Editing a nanobody against an acyl carrier protein

The target is an acyl carrier protein from Pseudoxanthomonas: MNEKDRILDRLRTMLQERFDADPNQVTEETKLSQLGVDSILMADMMIDIESDLDFTFKTLDLPKNPSVGDVVRLIQESMQPAG

The starting binder is a nanobody, numbered sequentially along its chain: QVQLQESGGGLVQAGGSLRLSCAASGSTSRIYLYGWYRQAPGKEREFVAGIDFFGVTNYADSVKGRFTISRDNAKNTVYLQMNSLKPEDTAVYYCAVADLSHYREGSFTDDGYDYWGQGTQVTVSS

Backbone model:
């Protein structure tokens, strides 16, 4: 299982635990709004994501109405060594 | 450390328009919420409009349909387009932001904003 798939599976677990999202129906194309996750709930979840995966988000630059895949991208970009 | 600078205020006749800008500088990469507030003389500061890092907007009922908030992420700037201005819109307008680095559970109230600008005066004459 590659890094992206591992991150996605971790997100599915968190989304299930916090928002009752069915992990079998969550894909990279799934919009956070479809799961009832607003920005406030996501900011709270991002604190937990940083702790669980032991990293710090370097940026919060997301498109409008972001998808789960957009969050995976931010995590991957933020986990890359600075130098 | 985030510094906010409002601009675009001034005197305008009723029915007119103004565009406010709020430029954020410093450590801006973790800002997750932008807000515009206003305070008229003798009144408490009130929410006007907000935009979050998902691009979702929210407006006070008194400005809905007349004001539009937008954001330019590349410039770390948020705008408030104010149309169909009324004398009741006369106030000092403040920009505020919330920073994920200072996030605490339950901090999404007015006092959850971490940085505030000094304000820009908007005066609407009849």

Every structure and binding outcome here is a computed prediction, not a measurement.

Does R30→S/Y32→F/F53→I/F54→Y strengthen the binder's hold on the target? No, predicted binding gets much weaker. The starting binder's R30 forms a salt bridge with target E50, while its F53 and F54, in CDR2, cover a hydrophobic patch around target M42 and L62. Serine cannot supply that charge, but the mutant has no reliable placement from which to judge individual edits.

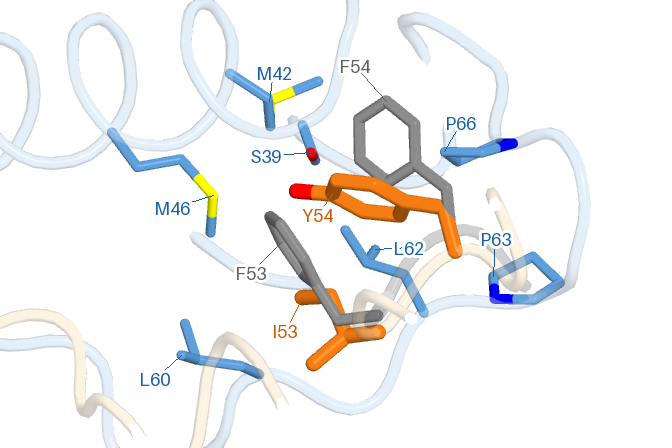
F53→I and F54→Y near target M42, M46 and L62, with old side chains gray, new ones orange and target residues blue. Dashes in these pictures mark polar contacts in a single prediction; only those that persist from model to model count as bonds in the text.

Does the binder bind better with F53→R/F54→D/L100→E? No, it is predicted to bind far worse, with no dependable bound structure. Three hydrophobic side chains become charged, including CDR3's L100, which lay against target A43, I47 and L60. Burying charges on such oily surfaces is probably costly.

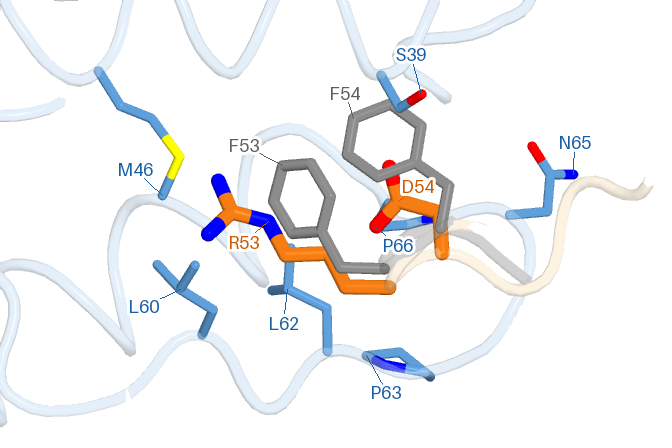
F53→R and F54→D, laid onto the earlier pose, near target M46, L62 and P66.

Would S29→L/F54→M/Y103→N/F108→K hurt how the binder sticks? Yes, it is predicted to hurt. The binder's L29 loses serine's hydrogen bonds to the target backbone, and its M54 covers less than phenylalanine did. In CDR3, polar N103 and K108 give up the rings' contacts with target I40, A43, D44 and I47.

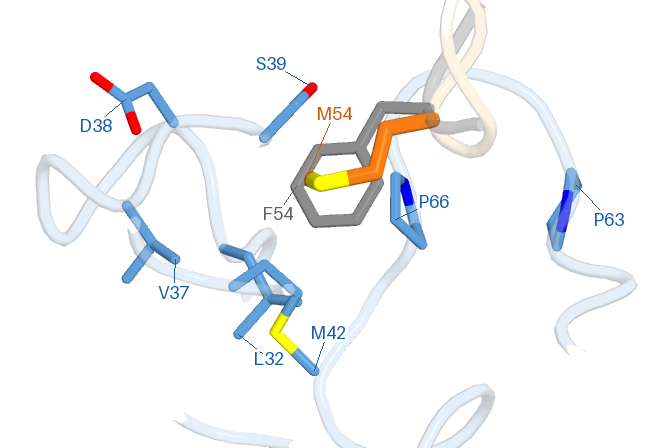
F54→M beside target S39, M42 and P66.

If F54→L/Y103→H/F108→Y went in, would the complex be more or less stable? More stable, by prediction, so this mutant becomes the parent sequence for further edits. The binder's L54 keeps phenylalanine's contacts with target S39, M42, L62 and P66. Its H103 still meets target I47 and adds a hydrogen bond to D44, while its Y108 stays against target I40. Binder E105 also gains a salt bridge with target R18. These polar links may explain the gain, though no edit is isolated.

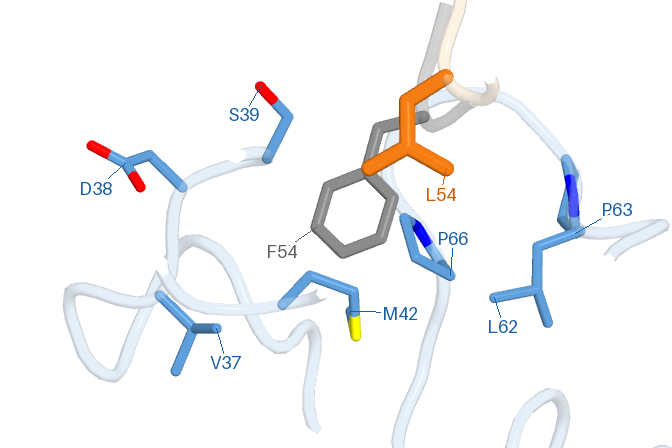
F54→L beside target S39, M42, L62 and P66.

Does Y32→G/D52→T/F53→D/L100→W tighten the binder's grip? No, predicted binding weakens sharply, and the complex cannot be modelled with confidence. The edits remove a CDR1 ring from target A43, replace the aspartate that hydrogen-bonds to target S39, and put charge and bulk into hydrophobic sites. Any of these could contribute.

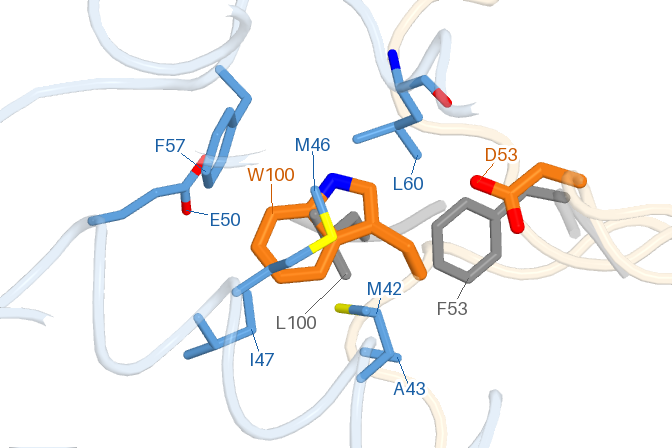
F53→D and L100→W, laid onto the earlier pose, near target M42, M46 and I47.

Is binding better with S29→Q/R30→W/H103→V? No, it is predicted to be much worse. The binder's W30 lies against target F57 and L60 but loses arginine's salt bridge to E50 and hydrogen bond to the F57 backbone. Binder Q29 loses the bond to target K58, and V103 the bond to target D44. Added hydrophobic contact seems a poor substitute for these links.

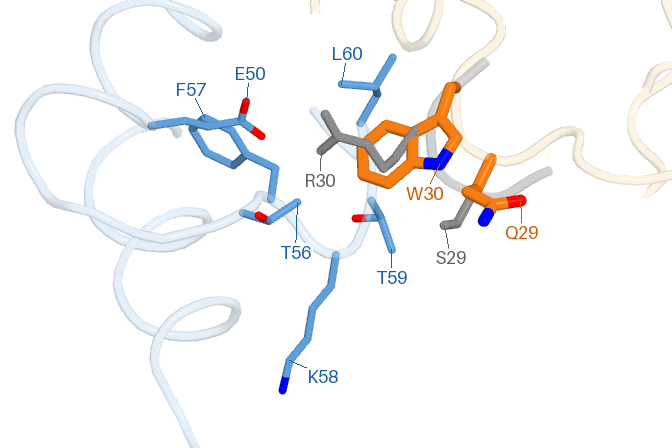
S29→Q and R30→W near target E50, F57, K58 and L60.

Would I31→L/Y32→P/Y108→M harm binding? Yes, the predicted harm is large. Binder position 31 only grazes target L60 either way, but P32 leaves target A43 for L60, and M108 lets go of target I40. Proline may reshape CDR1, since the binder's S29 and R30 both lose their hydrogen bonds to the target backbone.

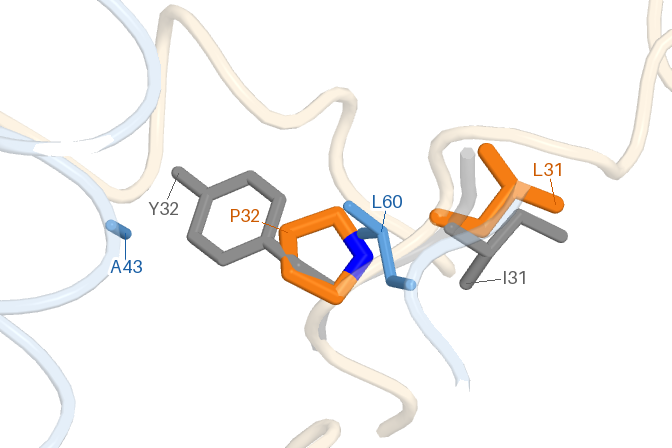
I31→L and Y32→P near target A43 and L60.

With R30→F/V56→E/L100→I, would the complex be more or less stable? It is predicted to be far less stable. The binder's I100 keeps leucine's three partners, and its E56, like the valine, only brushes target S39. Binder F30 rests against target F57 and K58 but cannot pair with E50, which makes the missing arginine a likely cause. The binder's H103 also loses its bond to target D44.

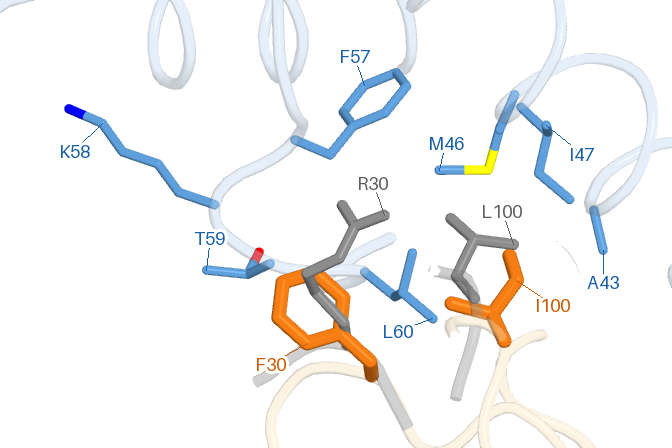
R30→F and L100→I near target A43, I47, F57 and L60.

Does D52→E/L54→F/E105→D/Y108→L strengthen the hold? No, predicted binding falls steeply. The binder's E52 keeps the hydrogen bond to target S39, and the restored F54 still covers target M42 and P66. The trouble may lie in CDR3, where the shorter D105 loses the salt bridge to target R18 and L108 no longer reaches target I40.

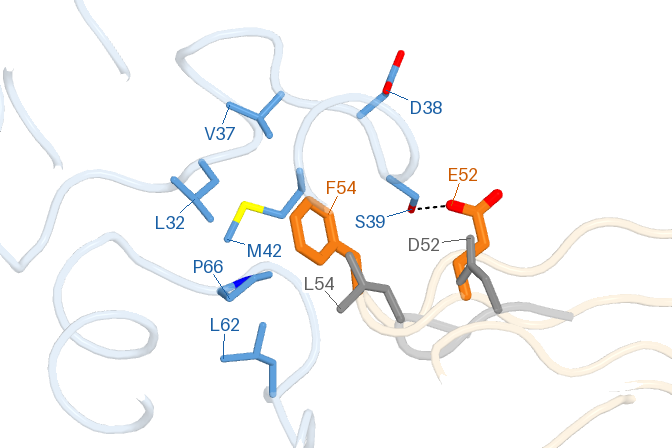
D52→E and L54→F near target S39, M42 and P66.

Does the binder do better with R30→N/E105→W/Y108→W? No, it is predicted to bind far worse. Binder positions 30 and 105 lose their salt bridges to target E50 and R18. The tryptophans only skim target I47 and I40, so their extra surface appears to offer little in return.

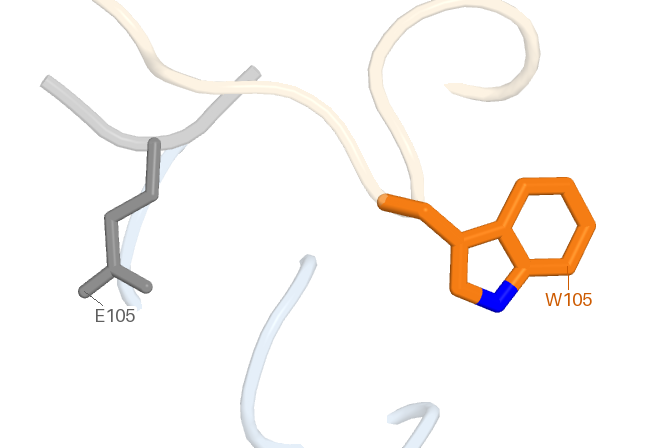
E105→W, with the old binder laid onto the new pose and no target residue close enough to draw.

Would L54→Y/L100→Y/Y108→D hurt binding? Yes, it is predicted to hurt a great deal. The binder's Y54 trades target L62 for D38. Its Y100 gains a hydrogen bond to target E50 but leaves I47, and its D108 abandons target I40. Two hydrogen bonds from CDR1 also disappear, suggesting that the larger rings may shift how the binder sits.

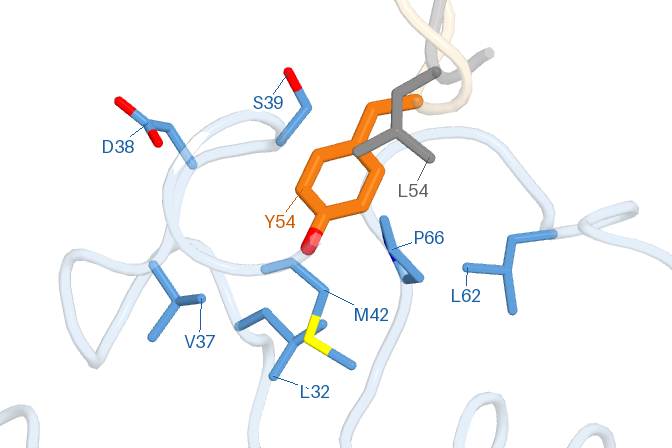
L54→Y beside target D38, S39, M42 and P66.

If S29→G/F53→I/L54→M went in, would the complex be more or less stable? Less stable, the prediction says. The binder's G29 swaps a hydrogen bond to target K58 for one to L60, and its I53 keeps phenylalanine's contacts with target M42 and M46. Binder M54 loses target S39 and L62 but bonds to the N65 backbone. These trades do not clearly explain the decline.

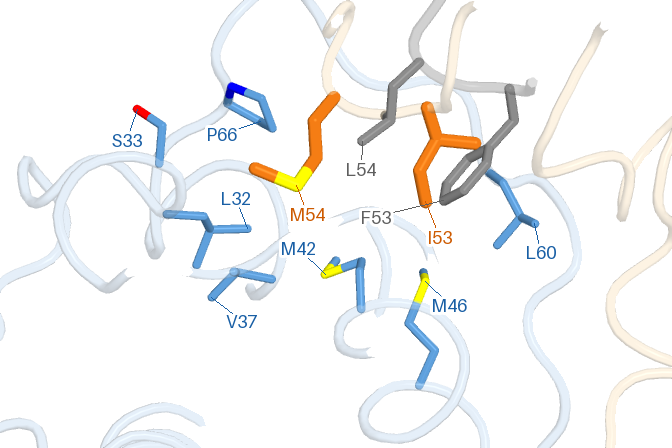
F53→I and L54→M near target M42, M46 and P66.

Does S29→R/F53→Y/L54→P make the binder hold on more firmly? No, predicted binding is much weaker, and no trustworthy complex emerges. Tyrosine adds a hydroxyl near target M42 and M46, and proline may distort CDR2 where leucine met target L62 and P66, but the cause remains uncertain.

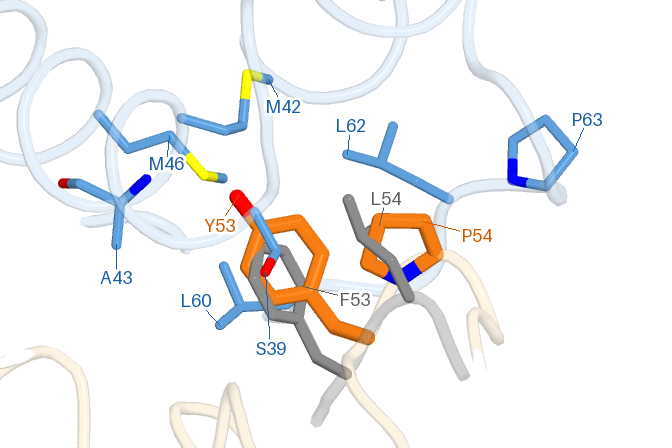
F53→Y and L54→P near target M42, M46 and L62.

Does the binder bind better with Y32→F/G55→D/V56→N? Yes, it is predicted to bind better, and this mutant becomes the parent sequence. The binder's F32 keeps tyrosine's contact with target A43. In CDR2, D55 adds a backbone hydrogen bond to target K64 where glycine had no steady contact, and N56 lightly touches target S39 and K64. Binder F53 spreads onto target S39 and L60. Together these gains may outweigh two hydrogen bonds lost from CDR1.

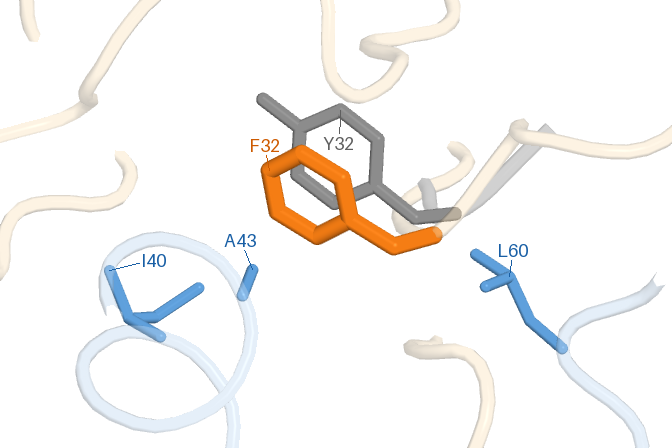
Y32→F near target I40, A43 and L60.

Would E105→R/G106→D/G112→N hurt how the binder sticks? No, the prediction shows no real effect, and the parent sequence stays. By now the binder's E105 holds only a backbone hydrogen bond to target D44, and R105 replaces it with a salt bridge to target D48. Binder D106 and N112 make no lasting contact. Gains and losses elsewhere seem to cancel.

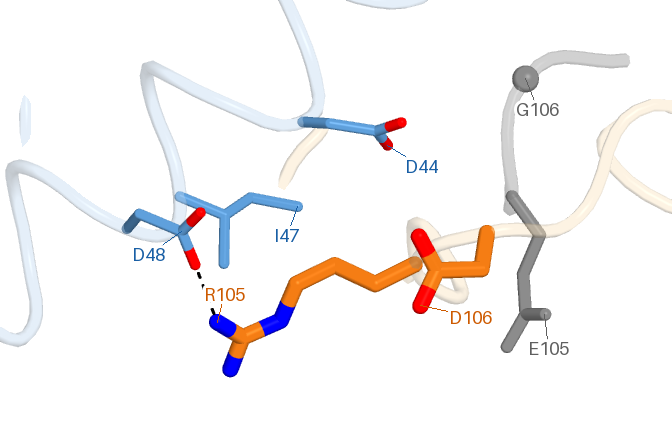
E105→R and G106→D, with the old binder laid onto the new pose, near target D44, I47 and D48.

With A98→L/D99→L/S101→E/G106→D, would the complex be more or less stable? More stable, by prediction, and the edits are kept. Of these CDR3 residues, only E101 touches the target, faintly, at I47, so their own contacts do not explain the gain. The effect may be indirect: binder R30 regains its bond to the target F57 backbone, binder F32 reaches target I40, and binder N56 hydrogen-bonds to target S39.

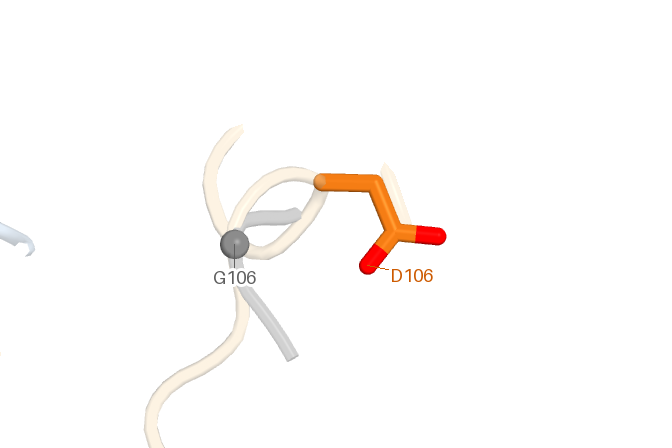
G106→D, with the old binder laid onto the new pose and no target residue close enough to draw.

This last mutant is the best overall, with a confidently modelled interface and far better predicted binding than the start. It combines F54→L/Y103→H/F108→Y, Y32→F/G55→D/V56→N and A98→L/D99→L/S101→E/G106→D.

Final sequence: QVQLQESGGGLVQAGGSLRLSCAASGSTSRIFLYGWYRQAPGKEREFVAGIDFLDNTNYADSVKGRFTISRDNAKNTVYLQMNSLKPEDTAVYYCAVLLLEHHREDSYTDDGYDYWGQGTQVTVSS

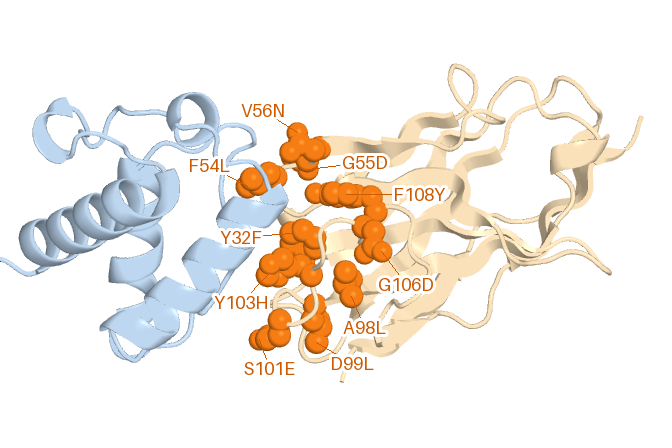
The whole final complex, with the target pale blue, the binder pale orange and side chains that differ from the start as orange spheres.

For this target, the predictions favor a hydrophobic center edged with polar links. The binder's F53 and L54 cover target M42, M46, L60, L62 and P66, and its L100 meets target A43, I47 and L60. Phenylalanine or tyrosine suits binder positions 32 and 108, near target I40 and A43. Around this center, the favored binder has R30 pairing with target E50, H103 bonding to target D44, and D52, D55 and N56 bonding to target S39 and K64. Its framework N73 bonds to target D61.

The predictions disfavor charges at binder positions 53, 54, 100 and 108, prolines at 32 and 54, and larger rings at 100. Every mutant that replaces the binder's R30 or L100 is predicted to bind far worse. Because edits always come in groups, these preferences are inferences from patterns rather than effects of single residues.